Q: What surface of the target does this binder cover?

A: It covers a largely helical face of the manganese transport regulator from Erysipelotrichia, where charged and hydrophobic side chains lie beside a short loop. All structures and binding effects here are inferred by computation, not observed.

Q: The target sequence is: MKKTSKAIEDYLEAFYILYNNKEPLESARVSRLLNVSRPAVNKATHELMRLGFINKTPYSEIEFTPSGKRIAKKVYHRHTTLKKYLLSLGVSEKNADRDCCLIEHVLSEETFKKIENLVKEK

The starting binder, a nanobody, is: QVQLVESGGGLVQAGGSLKVSCAASGRTIKNYSVAWFRQAPGKEREFVSGITSYGGTHYADSVKGRFTISRDNTKNTVSLQMDSLKPEDTAVYYCAAALTRRADRWGEEYFDYWGQGTQVTVSS

Folding the sequences together gives this model.
């Protein structure tokens, strides 16, 4: 079972956001999404390939492996759910964005599921 | 590819109102931040107003209280209602779009897609 760090999960989520919106998987776009340098994006891309979370074929875009996509979708779902919850409490968009990015990595699955149920019922 | 087309520009007297719209095609813009920028002759393009995918709105100080930005994801549009117009609001107004991740990124360098612009002229 592969171990994923916050940094790896943040990059997987960023690639998933681009993939899901059919945007080009370019280092400049990921750099803007995560506010990191383009060289950092390139290094992370190679690490994701080494870990088996993404593939690149000779003439294609970056593709998720099944395990990479599963992790990316999970992190994306936690992020969007937590942000919706915080906004529903009246938290400003700036603070909701900051706080959900931190909280999503520390919550137990139990706690997340309870929050998710509250968001779904609204 | 997202294509943006502005409409609604024109000539209006000072104190009047005008609504400019940005229609997006190619993809839904529901996950995008959309901003209005403007450029007067001989001046640099400046931020006017922006709206995130979550509905957060932002305004340049020069337009606060006079301009209102809104979005309609079912029509794939973003609109800017401009009230109490002044001659200094005369400019070409551009809409721009980028995927939302951060609420506070409104520099023009952060936007990937741009419309052609629509002229707004406010007479004395």
């Amino acid at each position: 079972m592969k171990k994923t760090s916050k940094a790896i999960e943040d990059y997987l989520e960023a690639f998933y956001i681009l993939y899901n919106n059919k945007e080009p998987l370019e280092s400049a776009r990921v750099s803007r999404l995560l506010n990191v340098s383009r060289p950092a994006v390139n290094k992370a891309t190679h690490e994701l390939m080494r870990l088996g979370f993404i593939n690149k074929t000779p003439y294609s875009e970056i593709e998720f492996t099944p395990s990479g996509k599963r992790i990316a979708k999970k992190v994306y779902h936690r992020h969007t759910t937590l942000k919706k919850y915080l906004l529903s409490l009246g938290v400003s968009e700036k603070n909701a964005d900051r706080d959900c990015c931190l909280i999503e990595h520390v919550l137990s699955e139990e706690t997340f599921k309870k929050i998710e149920n509250l968001v779904k019922e609204k | 590819q997202v294509q943006l087309v502005e409409s609604g520009g024109g000539l209006v007297q000072a104190g009047g109102s005008l609504k400019v719209s940005c229609a997006a095609s190619g993809r839904t813009i529901k996950n995008y931040s959309v901003a209005w920028f403007r450029q007067a002759p001989g001046k640099e393009r400046e931020f006017v107003s922006g709206i995130t995918s979550y509905g957060g709105t932002h305004y340049a100080d020069s337009v606060k209280g006079r301009f209102t930005i809104s979005r309609d994801n079912t029509k794939n549009t973003v609109s800017l209602q401009m009230d109490s117009l002044k001659p200094e609001d005369t400019a070409v107004y551009y809409c721009a779009a980028a995927l939302t991740r951060r609420a506070d990124r409104w520099g023009e360098e952060y936007f990937d897609y741009w419309g052609q612009g629509t002229q707004v002229t406010v007479s004395s």

How should I read the positions?

A: Numbering is sequential along each chain, with no antibody scheme. Edited residues belong to the binder, and the partners they contact belong to the target. Each mutant is built on the baseline, the best design so far.

Q: In CDR3, Arg102 grazes target Asp97, while Arg105 hydrogen-bonds to the Arg32 backbone and rests against Asn35. Is complex formation favoured or disfavoured by p.Arg102Lys + p.Arg105Gln?

A: Neither; predicted binding is about the same, and the baseline stays. Lys102 and Gln105 only brush the target, suggesting that neither arginine is essential.

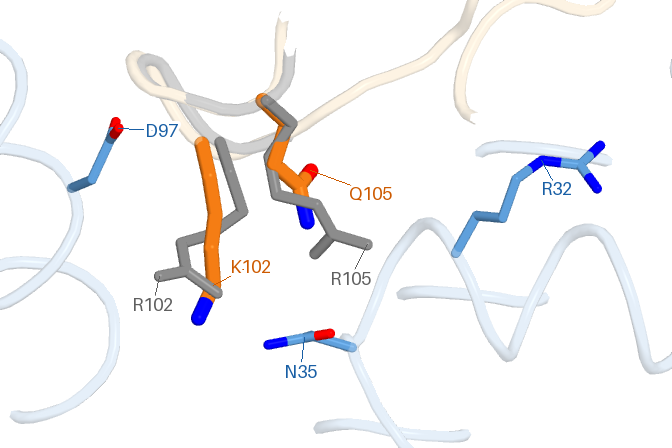
The p.Arg102Lys + p.Arg105Gln edits, with old side chains gray, new ones orange, and target Arg32, Asn35 and Asp97 blue. Only one of the repeated predictions is pictured each time, with dashes for its possible hydrogen bonds; the description keeps to bonds found in a majority of the models.

Q: Target Glu23 forms a salt bridge with binder Arg27, hydrogen-bonds to Tyr32 and touches Leu99. Which binds more tightly, p.Arg27Pro + p.Tyr32Glu + p.Leu99Ile or the baseline?

A: The baseline, by a wide predicted margin. The mutant has no reliable placement. Removing a positive charge and adding a negative one near Glu23 could explain the loss.

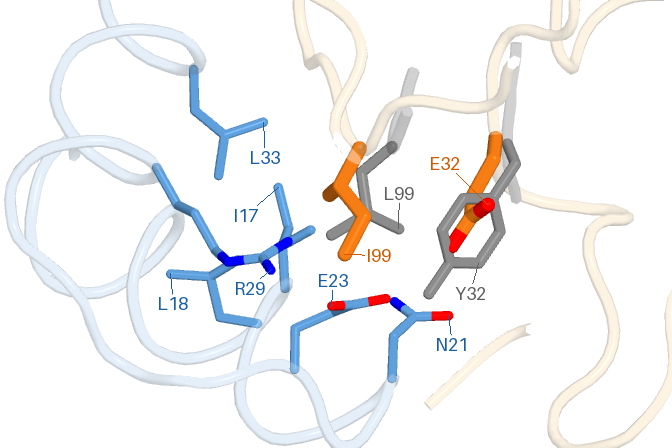
The p.Tyr32Glu + p.Leu99Ile edits laid onto the baseline pose, near target Leu18, Asn21 and Glu23.

Q: Tyr54 in CDR2 lies against target Lys83 and Leu87, and Glu109 skims Arg32. Is p.Tyr54Pro + p.Glu109Gln worth pursuing?

A: Not for binding, which is predicted to be essentially unchanged. Pro54 meets target Leu87 and Glu93, so an aromatic ring seems optional here.

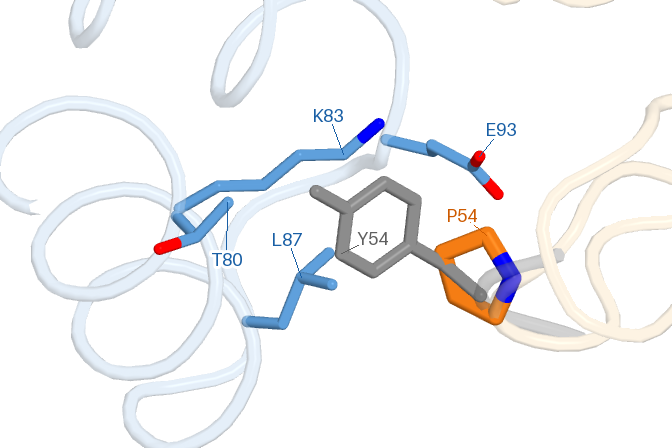
The p.Tyr54Pro edit beside target Lys83, Leu87 and Glu93.

Q: Binder Tyr110 grazes target Arg32, and Asp112 forms salt bridges with Arg29 and Arg32. Does p.Tyr110Glu + p.Asp112Gln favour or disfavour the complex?

A: Neither, in the predictions. Gln112 hydrogen-bonds to Arg29, and binder Arg105 gains a hydrogen bond to Asn35, perhaps offsetting the lost charge pairs.

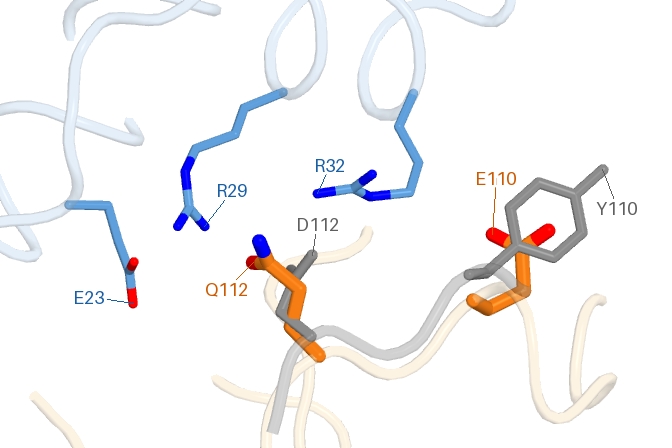
The p.Tyr110Glu + p.Asp112Gln edits near target Arg29 and Arg32.

Q: Binder Arg27 holds target Lys22 and Glu23, Thr52 hydrogen-bonds to Glu93, and Tyr54 covers Lys83 and Leu87. How does p.Arg27His + p.Thr52Asn + p.Tyr54Ala compare with the baseline?

A: The baseline is expected to bind far more tightly. The mutant's contacts are uncertain, but disturbing two separate patches together may be too costly.

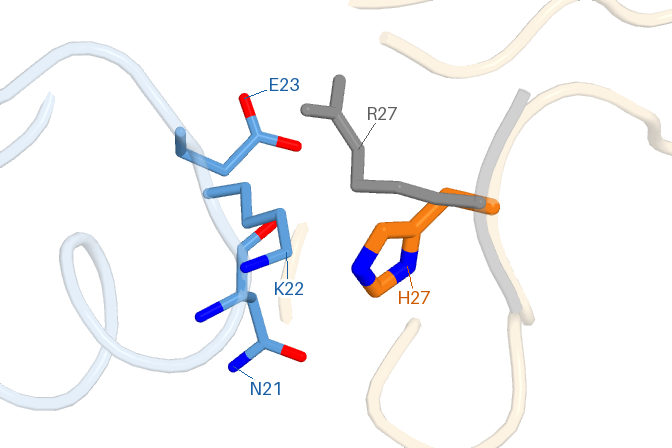
The p.Arg27His edit beside target Asn21, Lys22 and Glu23.

Q: Binder Tyr54 touches target Leu87, the Gly56 backbone bonds to Glu93, and Arg105 bonds to the Arg32 backbone. Is p.Tyr54Arg + p.Gly56Trp + p.Arg105Phe worth pursuing?

A: No, it is predicted to bind worse, with no dependable pose. Tryptophan may crowd the space around glycine, and phenylalanine cannot supply arginine's hydrogen bond.

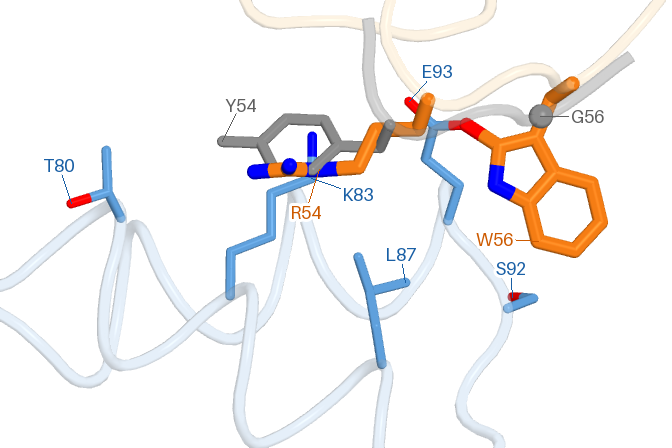
The p.Tyr54Arg + p.Gly56Trp edits near target Lys83, Leu87 and Glu93.

Q: Binder Asn31 hydrogen-bonds to target Asn21, Gly55 skims Glu93, and Asp112 pairs with Arg29 and Arg32. Is binding favoured or disfavoured by p.Asn31Lys + p.Gly55His + p.Asp112Phe?

A: Neither; computed binding hardly moves. Lys31 loses the hydrogen bond and His55 finds no lasting partner, while Phe112 lies against target Leu18, Arg29 and Arg32. Packing may substitute for charge pairing there.

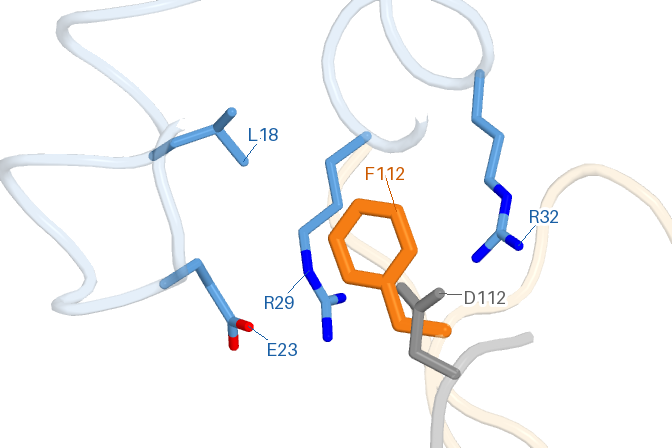
The p.Asp112Phe edit beside target Leu18, Arg29 and Arg32.

Q: Binder Tyr32 bonds to target Glu23, while Arg102 and Asp104 lightly touch Asp97 and Lys94, respectively. Which binds more tightly, p.Tyr32Arg + p.Arg102Ser + p.Asp104Tyr or the baseline?

A: The predictions strongly prefer the baseline and leave the mutant's pose unresolved. Both mutants replacing Tyr32 fare badly despite opposite charges, hinting that the tyrosine matters, though neither isolates it.

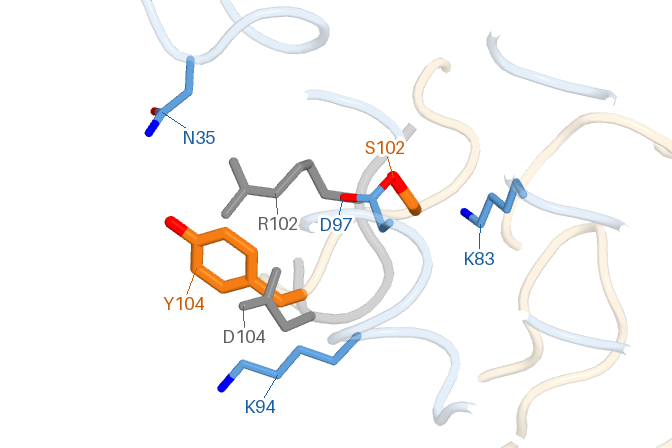
The p.Arg102Ser + p.Asp104Tyr edits laid onto the baseline pose, near target Lys94 and Asp97.

Q: Binder Leu99 nestles against target Leu18, Asn21 and Glu23, and Tyr54 against Lys83 and Leu87. Is p.Tyr54Phe + p.Leu99Ile worth pursuing?

A: No, modelled binding is weaker and the pose uncertain. Since position 54 tolerates proline, suspicion falls on isoleucine, whose branch near the backbone may fit poorly.

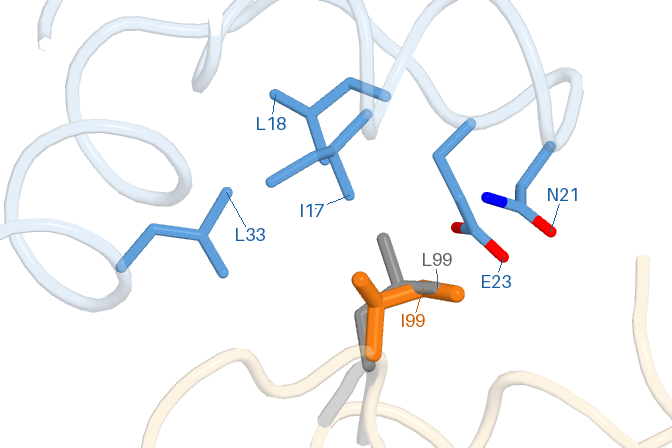
The p.Leu99Ile edit among target Ile17, Leu18, Asn21 and Glu23.

Q: Binder Ala98 has no stable target contact, while Arg101 forms a salt bridge with Glu13 and touches Leu33. Is complex formation favoured or disfavoured by p.Ala98Gly + p.Arg101Tyr?

A: Favoured, according to the predictions, and both edits enter the baseline. Tyr101 hydrogen-bonds to target Glu13 and packs against Ile17, Leu33 and Leu34. A ring with a polar tip plausibly suits this hydrophobic patch with an acidic edge. Gly98 makes no lasting contact but might help the loop adjust.

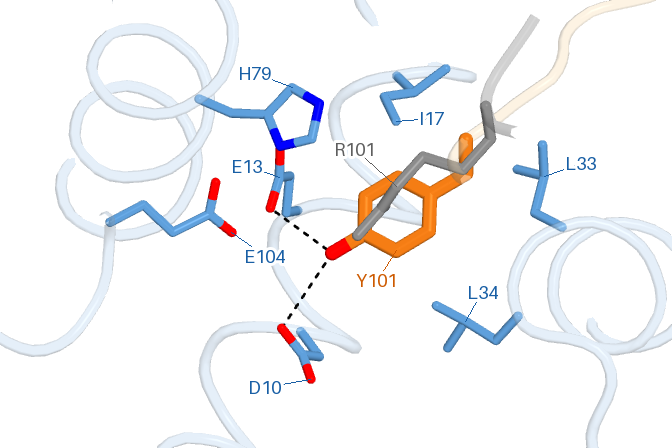
The p.Arg101Tyr edit among target Glu13, Ile17, Leu33 and Leu34.

Q: Binder Tyr101 now occupies that patch, and the Ala103 backbone bonds to target Asp97. Which binds more tightly, p.Tyr101Arg + p.Ala103Asn or the baseline?

A: The baseline is predicted to. Arg101 touches target Arg32 and Leu33, leaving Glu13 to binder Arg102, and Asn103 loses the Asp97 bond. Gly98 apparently cannot make up for these changes.

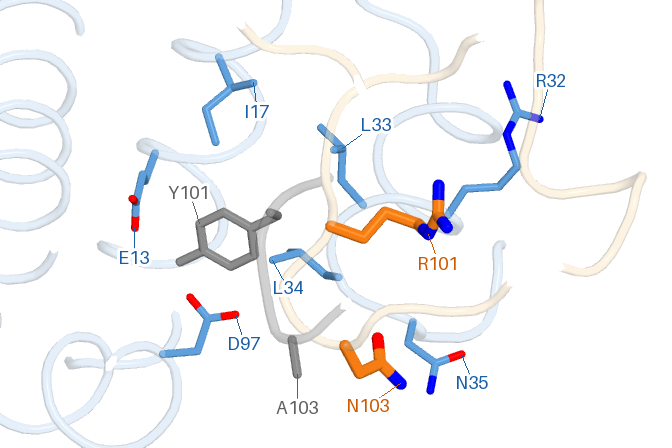
The p.Tyr101Arg + p.Ala103Asn edits near target Glu13, Leu33 and Asp97.

Q: Binder Asn31 bonds to target Asn21, Thr100 grazes Leu33, and Tyr110 brushes Arg32 and Asn35. Is p.Asn31Trp + p.Thr100Asn + p.Tyr110Phe worth pursuing?

A: No, its computed binding is far worse. Trp31 rests on Asn21 without the hydrogen bond, Asn100 loses contact, and Phe110 skims Arg32. The Lys31 mutant tolerates losing that same bond, so these contacts do not explain so large a drop.

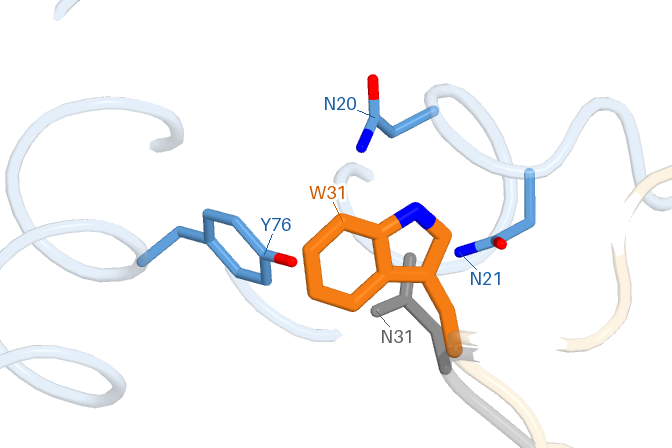
The p.Asn31Trp edit beside target Asn20, Asn21 and Tyr76.

Q: Binder Gly56, Tyr101 and Tyr113 hydrogen-bond to target Glu93, Glu13 and Glu23, respectively. Does p.Gly56Asp + p.Tyr101Glu + p.Tyr113Leu favour or disfavour the complex?

A: It is predicted to disfavour it strongly, and no trustworthy pose emerges. The new acids probably repel the target's glutamates, compounding the loss of both tyrosines.

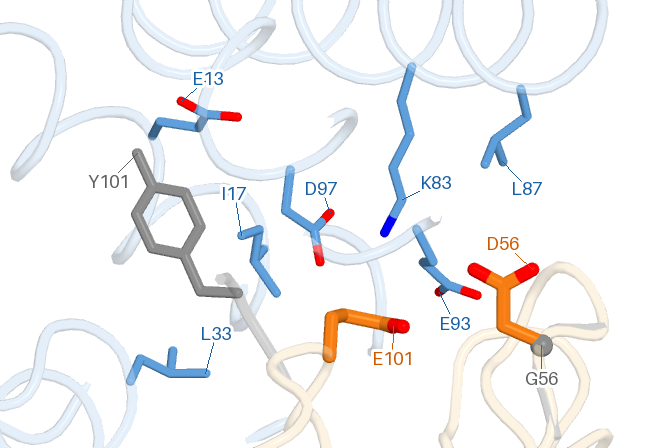
The p.Gly56Asp + p.Tyr101Glu edits laid onto the baseline pose, near target Glu13 and Glu93.

Q: Binder Arg27 touches target Lys22 and pairs with Glu23, while Arg105 bonds to the backbone of Arg32 and Leu33. Which binds more tightly, p.Arg27Ile + p.Arg105Phe or the baseline?

A: The baseline, as modelled. Ile27 scarcely reaches Glu23, and Phe105 leans on target Asn35. The likely cost is that neither hydrophobic side chain can replace the polar bonds.

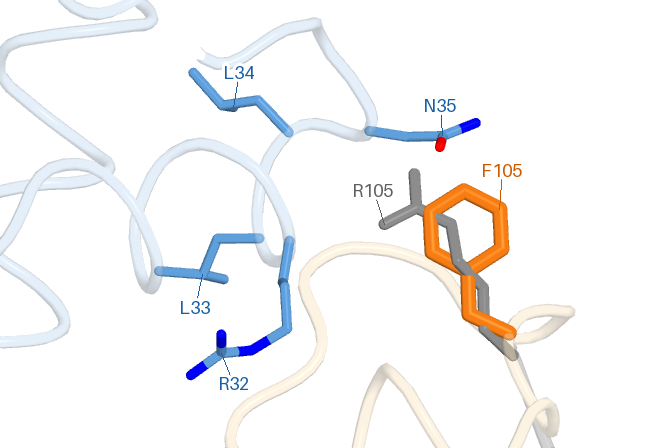
The p.Arg105Phe edit beside target Arg32, Leu33 and Asn35.

Q: Binder Arg102 grazes target Asp97 and Cys101, Ala103 bonds to Asp97, and Arg105 holds the backbone of Arg32 and Leu33. Is p.Arg102Gly + p.Ala103Asn + p.Arg105Thr worth pursuing?

A: No, it is expected to bind far worse and cannot be placed reliably. Glycine may loosen CDR3, asparagine may fit poorly, and threonine may be too short to reach the target backbone.

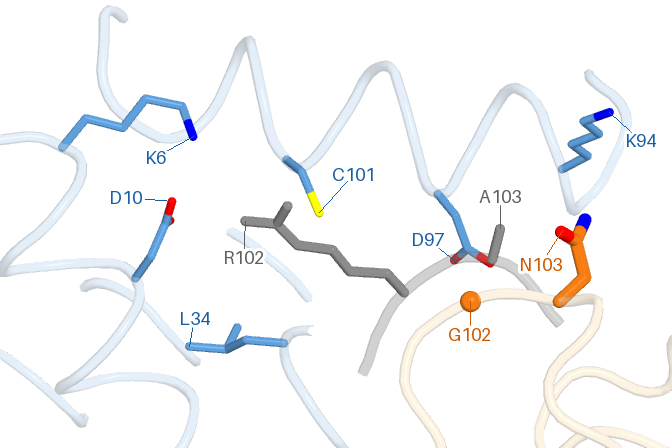
The p.Arg102Gly + p.Ala103Asn edits near target Lys94, Asp97 and Cys101.

Q: Binder Asn31 and Thr52 bond to target Asn21 and Glu93, respectively, and Glu109 skims Arg32. Is binding favoured or disfavoured by p.Asn31Trp + p.Thr52Ala + p.Glu109Asp?

A: Strongly disfavoured in the predictions, with the new contacts unresolved. Both Trp31 mutants do badly, so its bulk is a suspect, although each carries other edits.

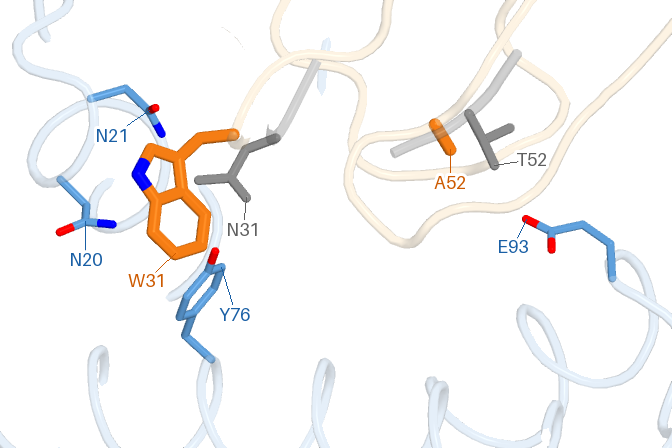
The p.Asn31Trp + p.Thr52Ala edits near target Asn21 and Glu93.

Q: Binder Ser53 has no regular partner, Ala103 bonds through its backbone to target Asp97, and Arg105 bonds to the backbone of Arg32 and Leu33. Which binds more tightly, p.Ser53Asp + p.Ala103Ser + p.Arg105Gln or the baseline?

A: The mutant, by a large predicted margin, and it becomes the baseline. Ser103 keeps the backbone bond, adds a side-chain hydrogen bond to Asp97 and touches target Glu93. Gln105 still bonds to the Leu33 backbone. Asp53 makes no lasting contact, yet Glu93 trades its bonds with binder Thr52 and Gly56 for bonds with Tyr54 and His58. Both the small hydroxyl and a rearranged CDR2 may contribute, but no edit can be credited alone.

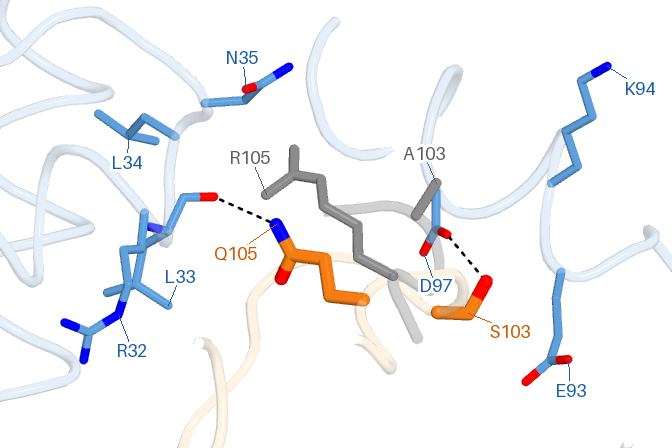
The p.Ala103Ser + p.Arg105Gln edits near target Leu33, Glu93 and Asp97.

Q: Which design is best overall?

A: The one carrying p.Ser53Asp + p.Ala98Gly + p.Arg101Tyr + p.Ala103Ser + p.Arg105Gln. Its interface is modelled confidently, and it is predicted to bind far better than the start.

Its sequence is: QVQLVESGGGLVQAGGSLKVSCAASGRTIKNYSVAWFRQAPGKEREFVSGITDYGGTHYADSVKGRFTISRDNTKNTVSLQMDSLKPEDTAVYYCAAGLTYRSDQWGEEYFDYWGQGTQVTVSS

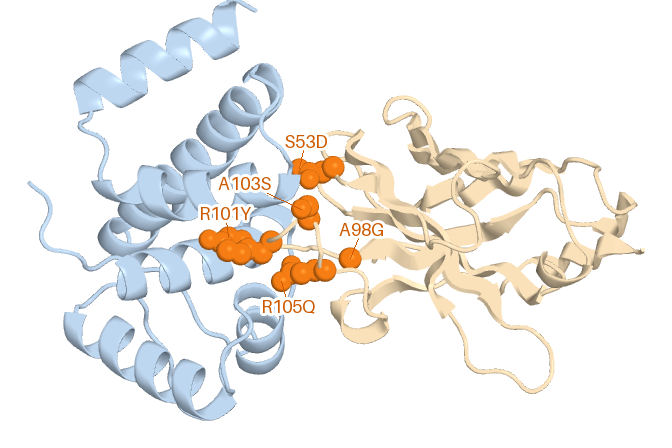
The final complex, with the target pale blue, the binder pale orange and the changed side chains as orange spheres.

Q: What does this target want from a binder?

A: The predictions favour hydrogen-bond donors facing its acidic residues, with close packing alongside. In CDR3, that means tyrosine at 101 for target Glu13 and its hydrophobic neighbours, a small hydroxyl at 103 for Asp97, leucine at 99 against Leu18, and a long polar side chain at 105 for the Leu33 backbone. Binder Arg27, Tyr32 and Tyr113 surround target Glu23, while Tyr54 and His58 engage Glu93. Binder positions 54 and 112 appear to allow some variety.

The predictions argue against acids at binder positions 32, 56 and 101, tryptophan at 31 or 56, isoleucine at 99, asparagine at 103, phenylalanine at 105, and losing Arg27. Each of these preferences is inferred from combined edits.